# Side-chain swaps in a minibinder against a Glycomyces NUDIX protein

A strand on a protein's surface poses a double chemical problem. Its backbone needs hydrogen-bond partners once water is displaced, while its side chains demand a matching mix of polar and nonpolar neighbours. The site on this NUDIX domain-containing protein from Glycomyces presents such a strand, flanked by greasy and charged groups. All structures here are models, and every rise, fall or lack of change in affinity was computed rather than measured.

Target sequence: MDTTRRTARVFLFDDQGRLVLIKRTRPGEDPYWVLPGGGIDPGETPEAAVRREAFEELGAHIASIDLVVTAHFPSQAMVLFTAKLVSMDIGARTGSEFTQPGRGRYDIELVPPDTLPHINLQPVEAHTFVLENPGVFSRR

Starting binder, 83 residues: QPLAVRPGVVLGKLYLDRDATDEEIRKILREDVNIIREMHPDISEELAEKMIDNALAQVKEQRAEKKGDKLEVIFLYDPNLNQ

Folding the sequences together gives this model.
């Protein structure tokens, strides 16, 4: 069994029901959209990881964190949540990816959930899960 | 407060290589149950163990079929397993 580190990622909704996504545009590549989240640190709960990652990546505070699914794929394992955006200050982002030149662009976008079938959302495994389970957000 | 889990909700999904051992799979399922019960403490330890046993039955059935190189396991909330 591969010892790949588990990640925690979040479908983060603003007060208008739009998803907060990170659009990555690298030179010479088509853009793609990334769910906020990342690796779970040693001793960290998955919920704590998504709170930390939301602040690091977006300068965001989140609430109403609810479990969607625990998922294991051949290449990675993840815990998926939904949550509500409380506040966001992009200038307060602390993620190391925003301090490294040459990484390309990281734009925060607020998108209606019905755009998900039409964009390249990453991780692809989370994207596939949501497309295969169209009622997942209405379970809240 | 967390939302109540409804019967039949998918709580976990596992796509594993067919050479994954029963011990490795049980370890994964117990880790997942720990995460799930943290968010949904109304799921008792007894129910969680029955749900793990149901998931392992899926693994045994899929191995007996000898099809493909992956195991696909769906971990469902099924409160009727306590009855």
């Amino acid at each position: 069994m591969d010892t790949t580190r588990r990640t925690a990622r979040v479908f983060l909704f603003d007060d208008q029901g739009r998803l907060v996504l990170i659009k990555r545009t690298r030179p010479g590549e088509d853009p793609y959209w990334v769910l906020p989240g990342g690796g779970i640190d040693p001793g960290e709960t998955p919920e704590a990881a998504v709170r930390r990652e939301a602040f690091e990546e977006l300068g965001a505070h989140i609430a109403s964190i609810d479990l969607v699914v625990t998922a294991h794929f051949p290449s990675q394992a993840m815990v998926l949540f939904t949550a509500k955006l409380v506040s966001m200050d992009i200038g307060a982002r602390t993620g190391s990816e925003f301090t490294q030149p040459g990484r390309g662009r990281y734009d925060i976008e607020l998108v209606p959930p019905d755009t998900l079938p039409h964009i390249n959302l990453q991780p692809v495994e989370a994207h596939t899960f949501v497309l295969e389970n169209p009622g997942v957000f209405s379970r809240r | 407060q967390p939302l109540a889990v409804r019967p039949g909700v998918v709580l976990g999904k596992l796509y594993l290589d067919r050479d994954a051992t029963d011990e490795e799979i049980r370890k994964i399922l117990r880790e997942d149950v720990n995460i799930i019960r943290e968010m949904h403490p109304d799921i008792s330890e007894e129910l969680a163990e029955k749900m793990i046993d149901n998931a392992l039955a899926q693994v045994k059935e899929q191995r007996a079929e000898k099809k493909g190189d992956k195991l696909e396991v769906i971990f469902l909330y099924d409160p009727n397993l306590n009855q």

In the starting model, the binder's first strand paired with target Thr70 and His72 through the backbones of Leu11, Lys13 and Tyr15. Its first helix lay across target Arg6, Leu67, Thr70, His72 and Phe81. Every swap below is in the binder, and each mutant was compared with the baseline, the best design up to that point.

## Arg6His and Ile28Glu

Combining Arg6His with Ile28Glu made predicted affinity much lower. Binder Arg6, in a loop, had rested against target Arg139, and Ile28, in the first helix, against target His72. The mutant could not be placed reliably, and the effects of the two swaps could not be separated.

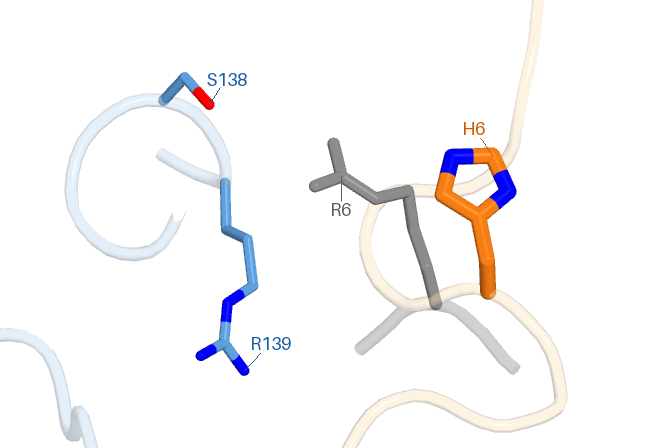
Arg6His, overlaid on the earlier pose near target Ser138 and Arg139, with the old side chain gray, the new one orange and target residues blue. In every panel, a dashed line is a polar contact in that particular model; the text goes by what most predictions agree on, which may be fewer bonds.

## Arg6Gln

Arg6Gln alone also gave a much lower predicted affinity, with no dependable binding mode. Glutamine is shorter than arginine and lacks its flat guanidinium group, so it may have been a poor partner for target Arg139.

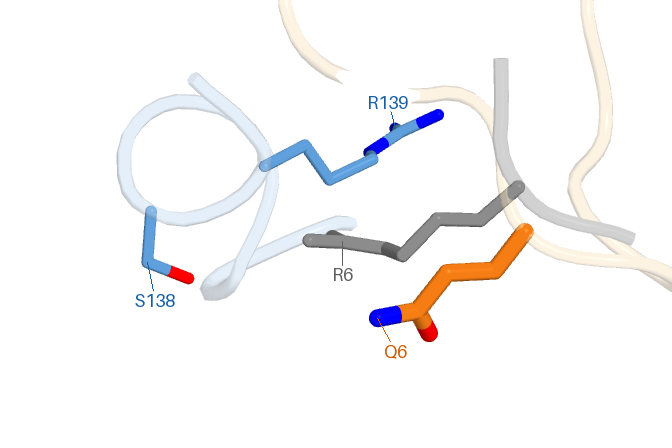
Arg6Gln, overlaid on the earlier pose beside target Ser138 and Arg139.

## Leu14Arg

Predicted affinity was far lower with Leu14Arg. Leu14, on the pairing strand, had lain against target His72, whereas the mutant's position was uncertain. A long, charged side chain probably suited that ring less well than compact, nonpolar leucine.

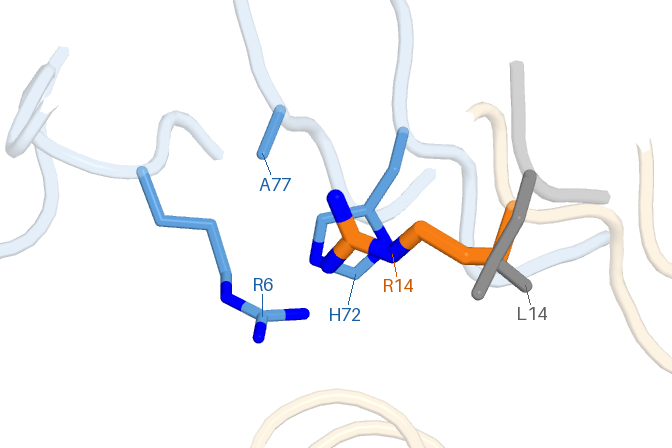
Leu14Arg, overlaid on the earlier pose near target Arg6, His72 and Ala77.

## Asp32Met and Lys70Gln

The Asp32Met and Lys70Gln pair came out much lower in predicted affinity. From the first helix, Asp32 had formed a salt bridge with target Arg6 and hydrogen bonds with target Thr70 and His72. Binder Lys70, on the second strand, had touched target Pro74. No convincing complex emerged. Methionine cannot reproduce a carboxylate's polar network, which makes it the likelier cause, though neither swap was tested alone.

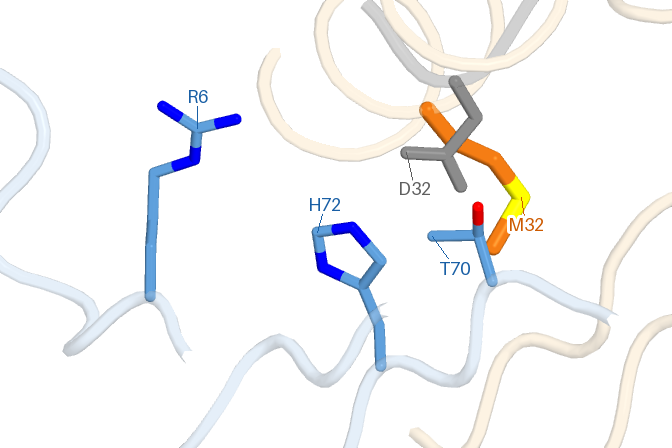
Asp32Met beside target Arg6, Thr70 and His72.

## Arg6Glu

With Arg6Glu, predicted affinity was lower, though by less than with glutamine. An acid might seem a natural partner for target Arg139, but no reliable pose supported that pairing. Opposite charge may have softened the loss; the starting design nevertheless remained the baseline.

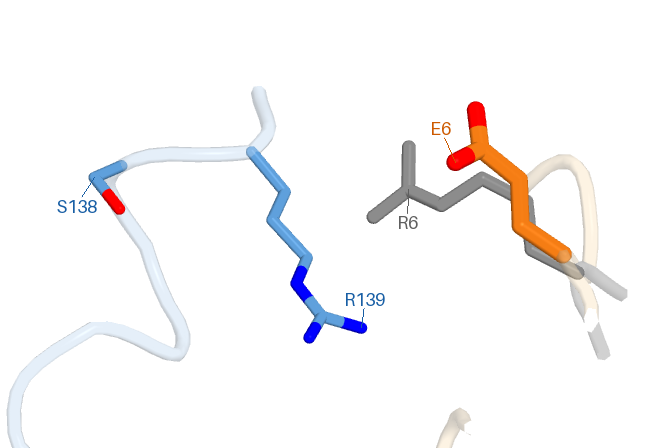
Arg6Glu beside target Ser138 and Arg139.

## Ile74Thr

Ile74Thr gave a higher predicted affinity and became the baseline. Neither residue at this second-strand position touched the target consistently, and the salt bridge from binder Lys13 to target Glu132 disappeared. Threonine keeps the branched shape that suits a strand while adding polarity, but the contacts did not explain the gain.

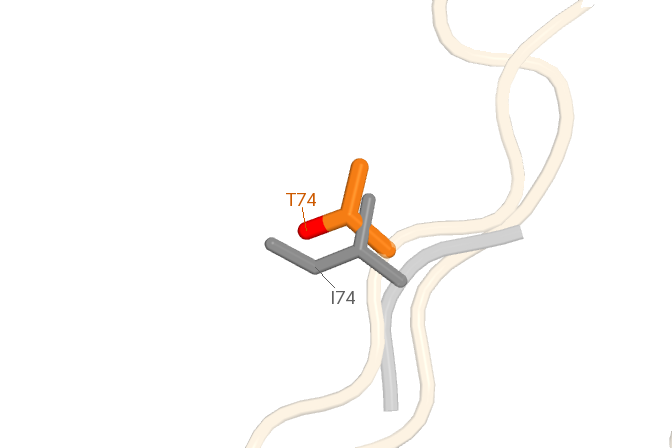
Ile74Thr, with no target residue near enough to draw.

## Met39Ile

Predicted affinity was essentially unchanged by Met39Ile, which was not kept. Met39, in the first helix, had contacted target Asp66, Leu67 and Phe81. Isoleucine retained the leucine and phenylalanine contacts, and binder Ile36 picked up target Thr70. This greasy patch apparently accepted either nonpolar shape.

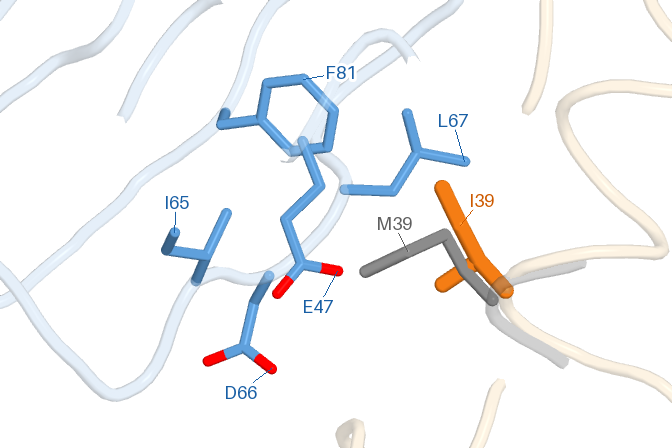
Met39Ile among target Glu47, Ile65, Asp66, Leu67 and Phe81.

## Leu14Ile and Asp32Tyr

Leu14Ile together with Asp32Tyr left predicted affinity far lower. Leu14 only grazed target His72 in this baseline, while Asp32 still engaged target Arg6, Thr70 and His72. The mutant had no trustworthy placement. A bulky, neutral ring plausibly disrupted that polar cluster, although the isoleucine may have contributed.

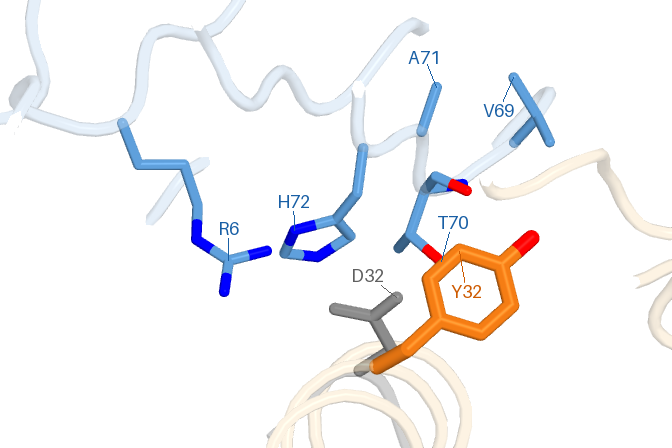
Asp32Tyr, overlaid on the earlier pose near target Arg6, Thr70 and His72.

## Val5Ile

For Val5Ile, predicted affinity was higher, and the swap joined Ile74Thr in the baseline. This loop position had no persistent target contact before or after. However, neighbouring binder Arg6 gained a hydrogen bond to the backbone of target Arg140, and binder Met39 reached target Ile65. The extra carbon may have acted indirectly by adjusting the loop.

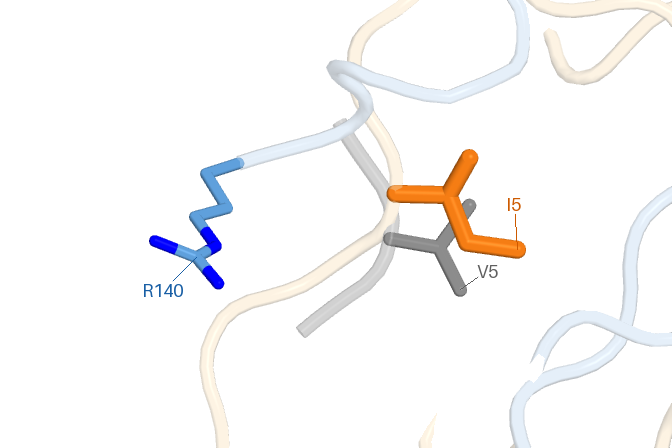
Val5Ile near target Arg140.

## His40Lys

His40Lys resulted in lower predicted affinity. The loop histidine had made no lasting target contact, and lysine formed a salt bridge with target Asp66. Meanwhile, binder Arg6 lost its hydrogen bond to target Arg140, and binder Asp32 lost its salt bridge with target Arg6. The new ion pair seems not to have repaid those losses.

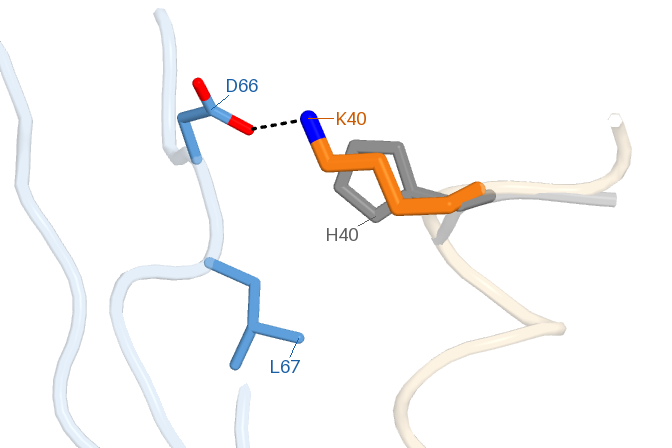
His40Lys beside target Asp66 and Leu67.

## Glu31Ile

A much lower predicted affinity followed Glu31Ile. Glu31, in the first helix, had been salt-bridged to target Arg6, and the mutant found no well-defined position. Isoleucine offers nothing to a positive charge, and its branching is also less suited to a helix; either could have mattered.

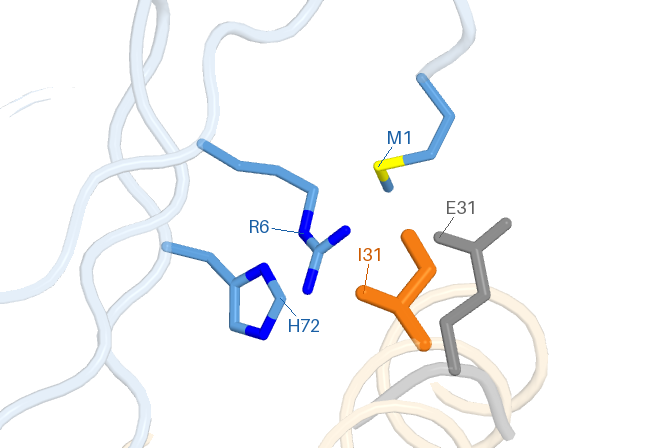
Glu31Ile near target Met1, Arg6 and His72.

## Val59Ile and Arg63Met

With both Val59Ile and Arg63Met, predicted affinity was much higher, and both entered the baseline. These second-helix positions made no regular contact with the target in either design, yet the binder shifted. Binder Ile5 now met target Val136, and binder Val10 lay against target Leu67 and Val69.

The shift cost binder Arg6 its bond to target Arg140 and binder Lys13 its contact with target Phe129. Binder Leu11 gave up a hydrogen bond to target Thr70 but kept its backbone pairing. The more hydrophobic side chains may have repacked the binder itself, though neither swap can be credited alone.

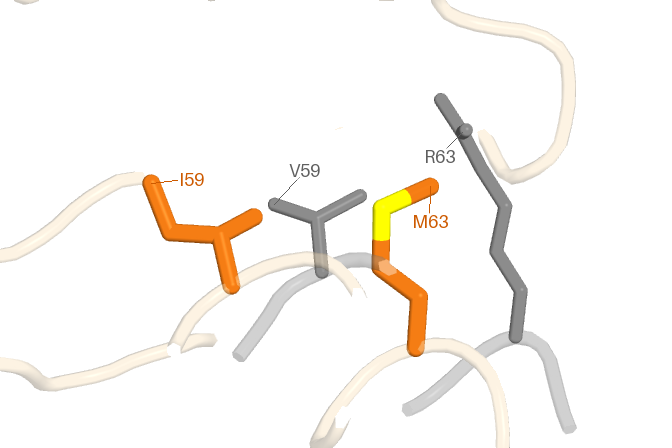
Val59Ile and Arg63Met, with the earlier binder overlaid on the mutant's pose and no target residue close enough to show.

## Leu11Lys and Leu14Asn

The mutant carrying Leu11Lys and Leu14Asn had far lower predicted affinity. Leu11 had paired its backbone with target Val68 and Thr70 and nestled against target Val69 and Phe129, while Leu14 covered target His72. No credible pose remained. Lysine and asparagine can still make backbone bonds, so the loss of nonpolar side-chain packing is a reasonable explanation.

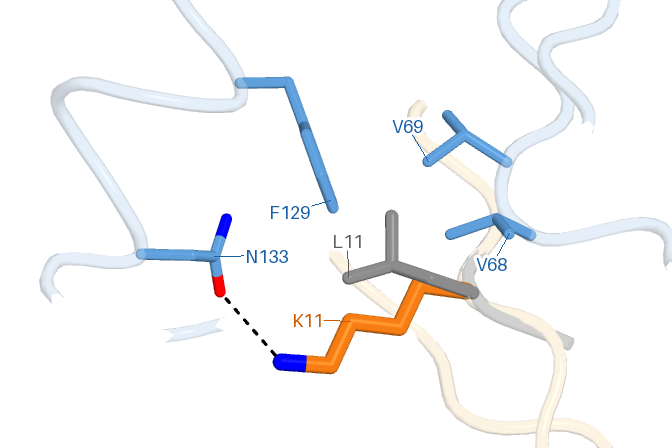
Leu11Lys near target Val68, Val69, Phe129 and Asn133.

## Leu14Glu and Asp32Asn

Predicted affinity was much lower for Leu14Glu plus Asp32Asn. Both original residues had touched target His72, with Asp32 also hydrogen-bonded to it and to target Thr70. The mutant's binding mode was unresolved. Asparagine keeps aspartate's size but replaces an acceptor with a donor, and glutamate puts charge where leucine had packed. Either could have upset the fit.

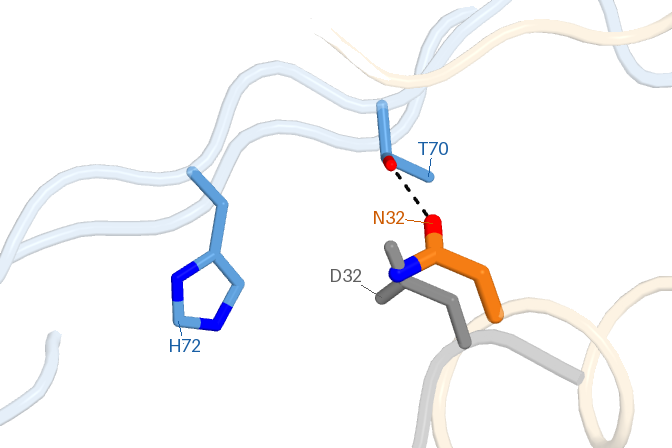
Asp32Asn beside target Thr70 and His72.

## Ile36Thr

Ile36Thr brought a lower predicted affinity. Ile36, in the first helix, had sat against target Leu67, which threonine only brushed. Binder Ile35 gained contact with that leucine and lost target Pro46. The smaller, more polar side chain probably covered the greasy patch less well.

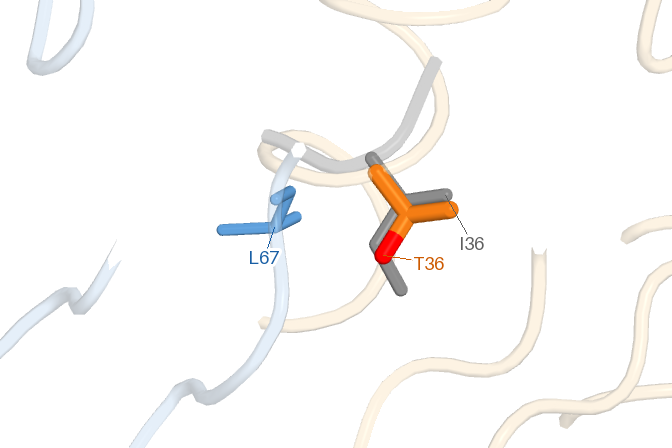
Ile36Thr beside target Leu67.

## Tyr15Asn

Tyr15Asn made little difference to predicted affinity and was not adopted. Tyr15, on the first strand, had leaned on target Phe73 and Pro74. Asparagine kept the proline contact and hydrogen-bonded to the backbone of target His72.

Elsewhere, binder Lys13 and Thr74 met target Phe129, and the backbone of binder Val9 bonded to target Arg139. The binder's Ile5 lost target Val136, and its Lys13 lost target Glu132. These gains and losses may have roughly cancelled.

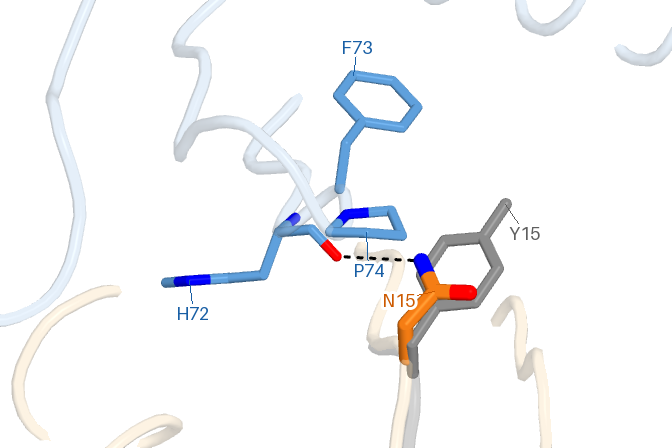
Tyr15Asn beside target His72, Phe73 and Pro74.

## The resulting design

The best design carried Val5Ile, Val59Ile, Arg63Met and Ile74Thr. Its interface was modelled with confidence, and its predicted affinity was much higher than at the start.

Final binder: QPLAIRPGVVLGKLYLDRDATDEEIRKILREDVNIIREMHPDISEELAEKMIDNALAQIKEQMAEKKGDKLEVTFLYDPNLNQ

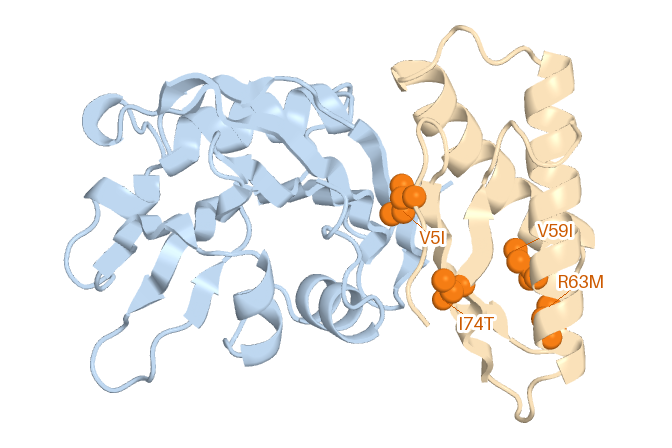
The final complex, with the target pale blue, the binder pale orange and side chains that differ from the start as orange spheres.

## What this target wants from a binder

The predictions favor a strand paired with target Val68, Thr70 and His72 through binder positions 11 and 13. They favor nonpolar side chains at binder positions 10 and 11, facing target Leu67, Val69 and Phe129. Around target His72, the preferred arrangement was binder Leu14 and Ile28 for packing and Asp32 for hydrogen bonds. Every mutant altering these three had much lower predicted affinity, although only Leu14Arg was tested alone.

Against target Leu67 and Phe81, the models favor hydrophobic helix residues, with isoleucine over threonine at binder position 36 and either methionine or isoleucine at 39. Position 15 accepted tyrosine or asparagine. Binder Arg6 and Glu31 are worth retaining, with the caveat that they were tested before the shift and were not among the final contacts.

The predictions argue against charged or polar replacements for the strand's leucines, and against adding a salt bridge at the expense of existing bonds. They also favor attention to positions away from direct contact, since every retained swap was made at a residue that had no consistent contact with the target at the time.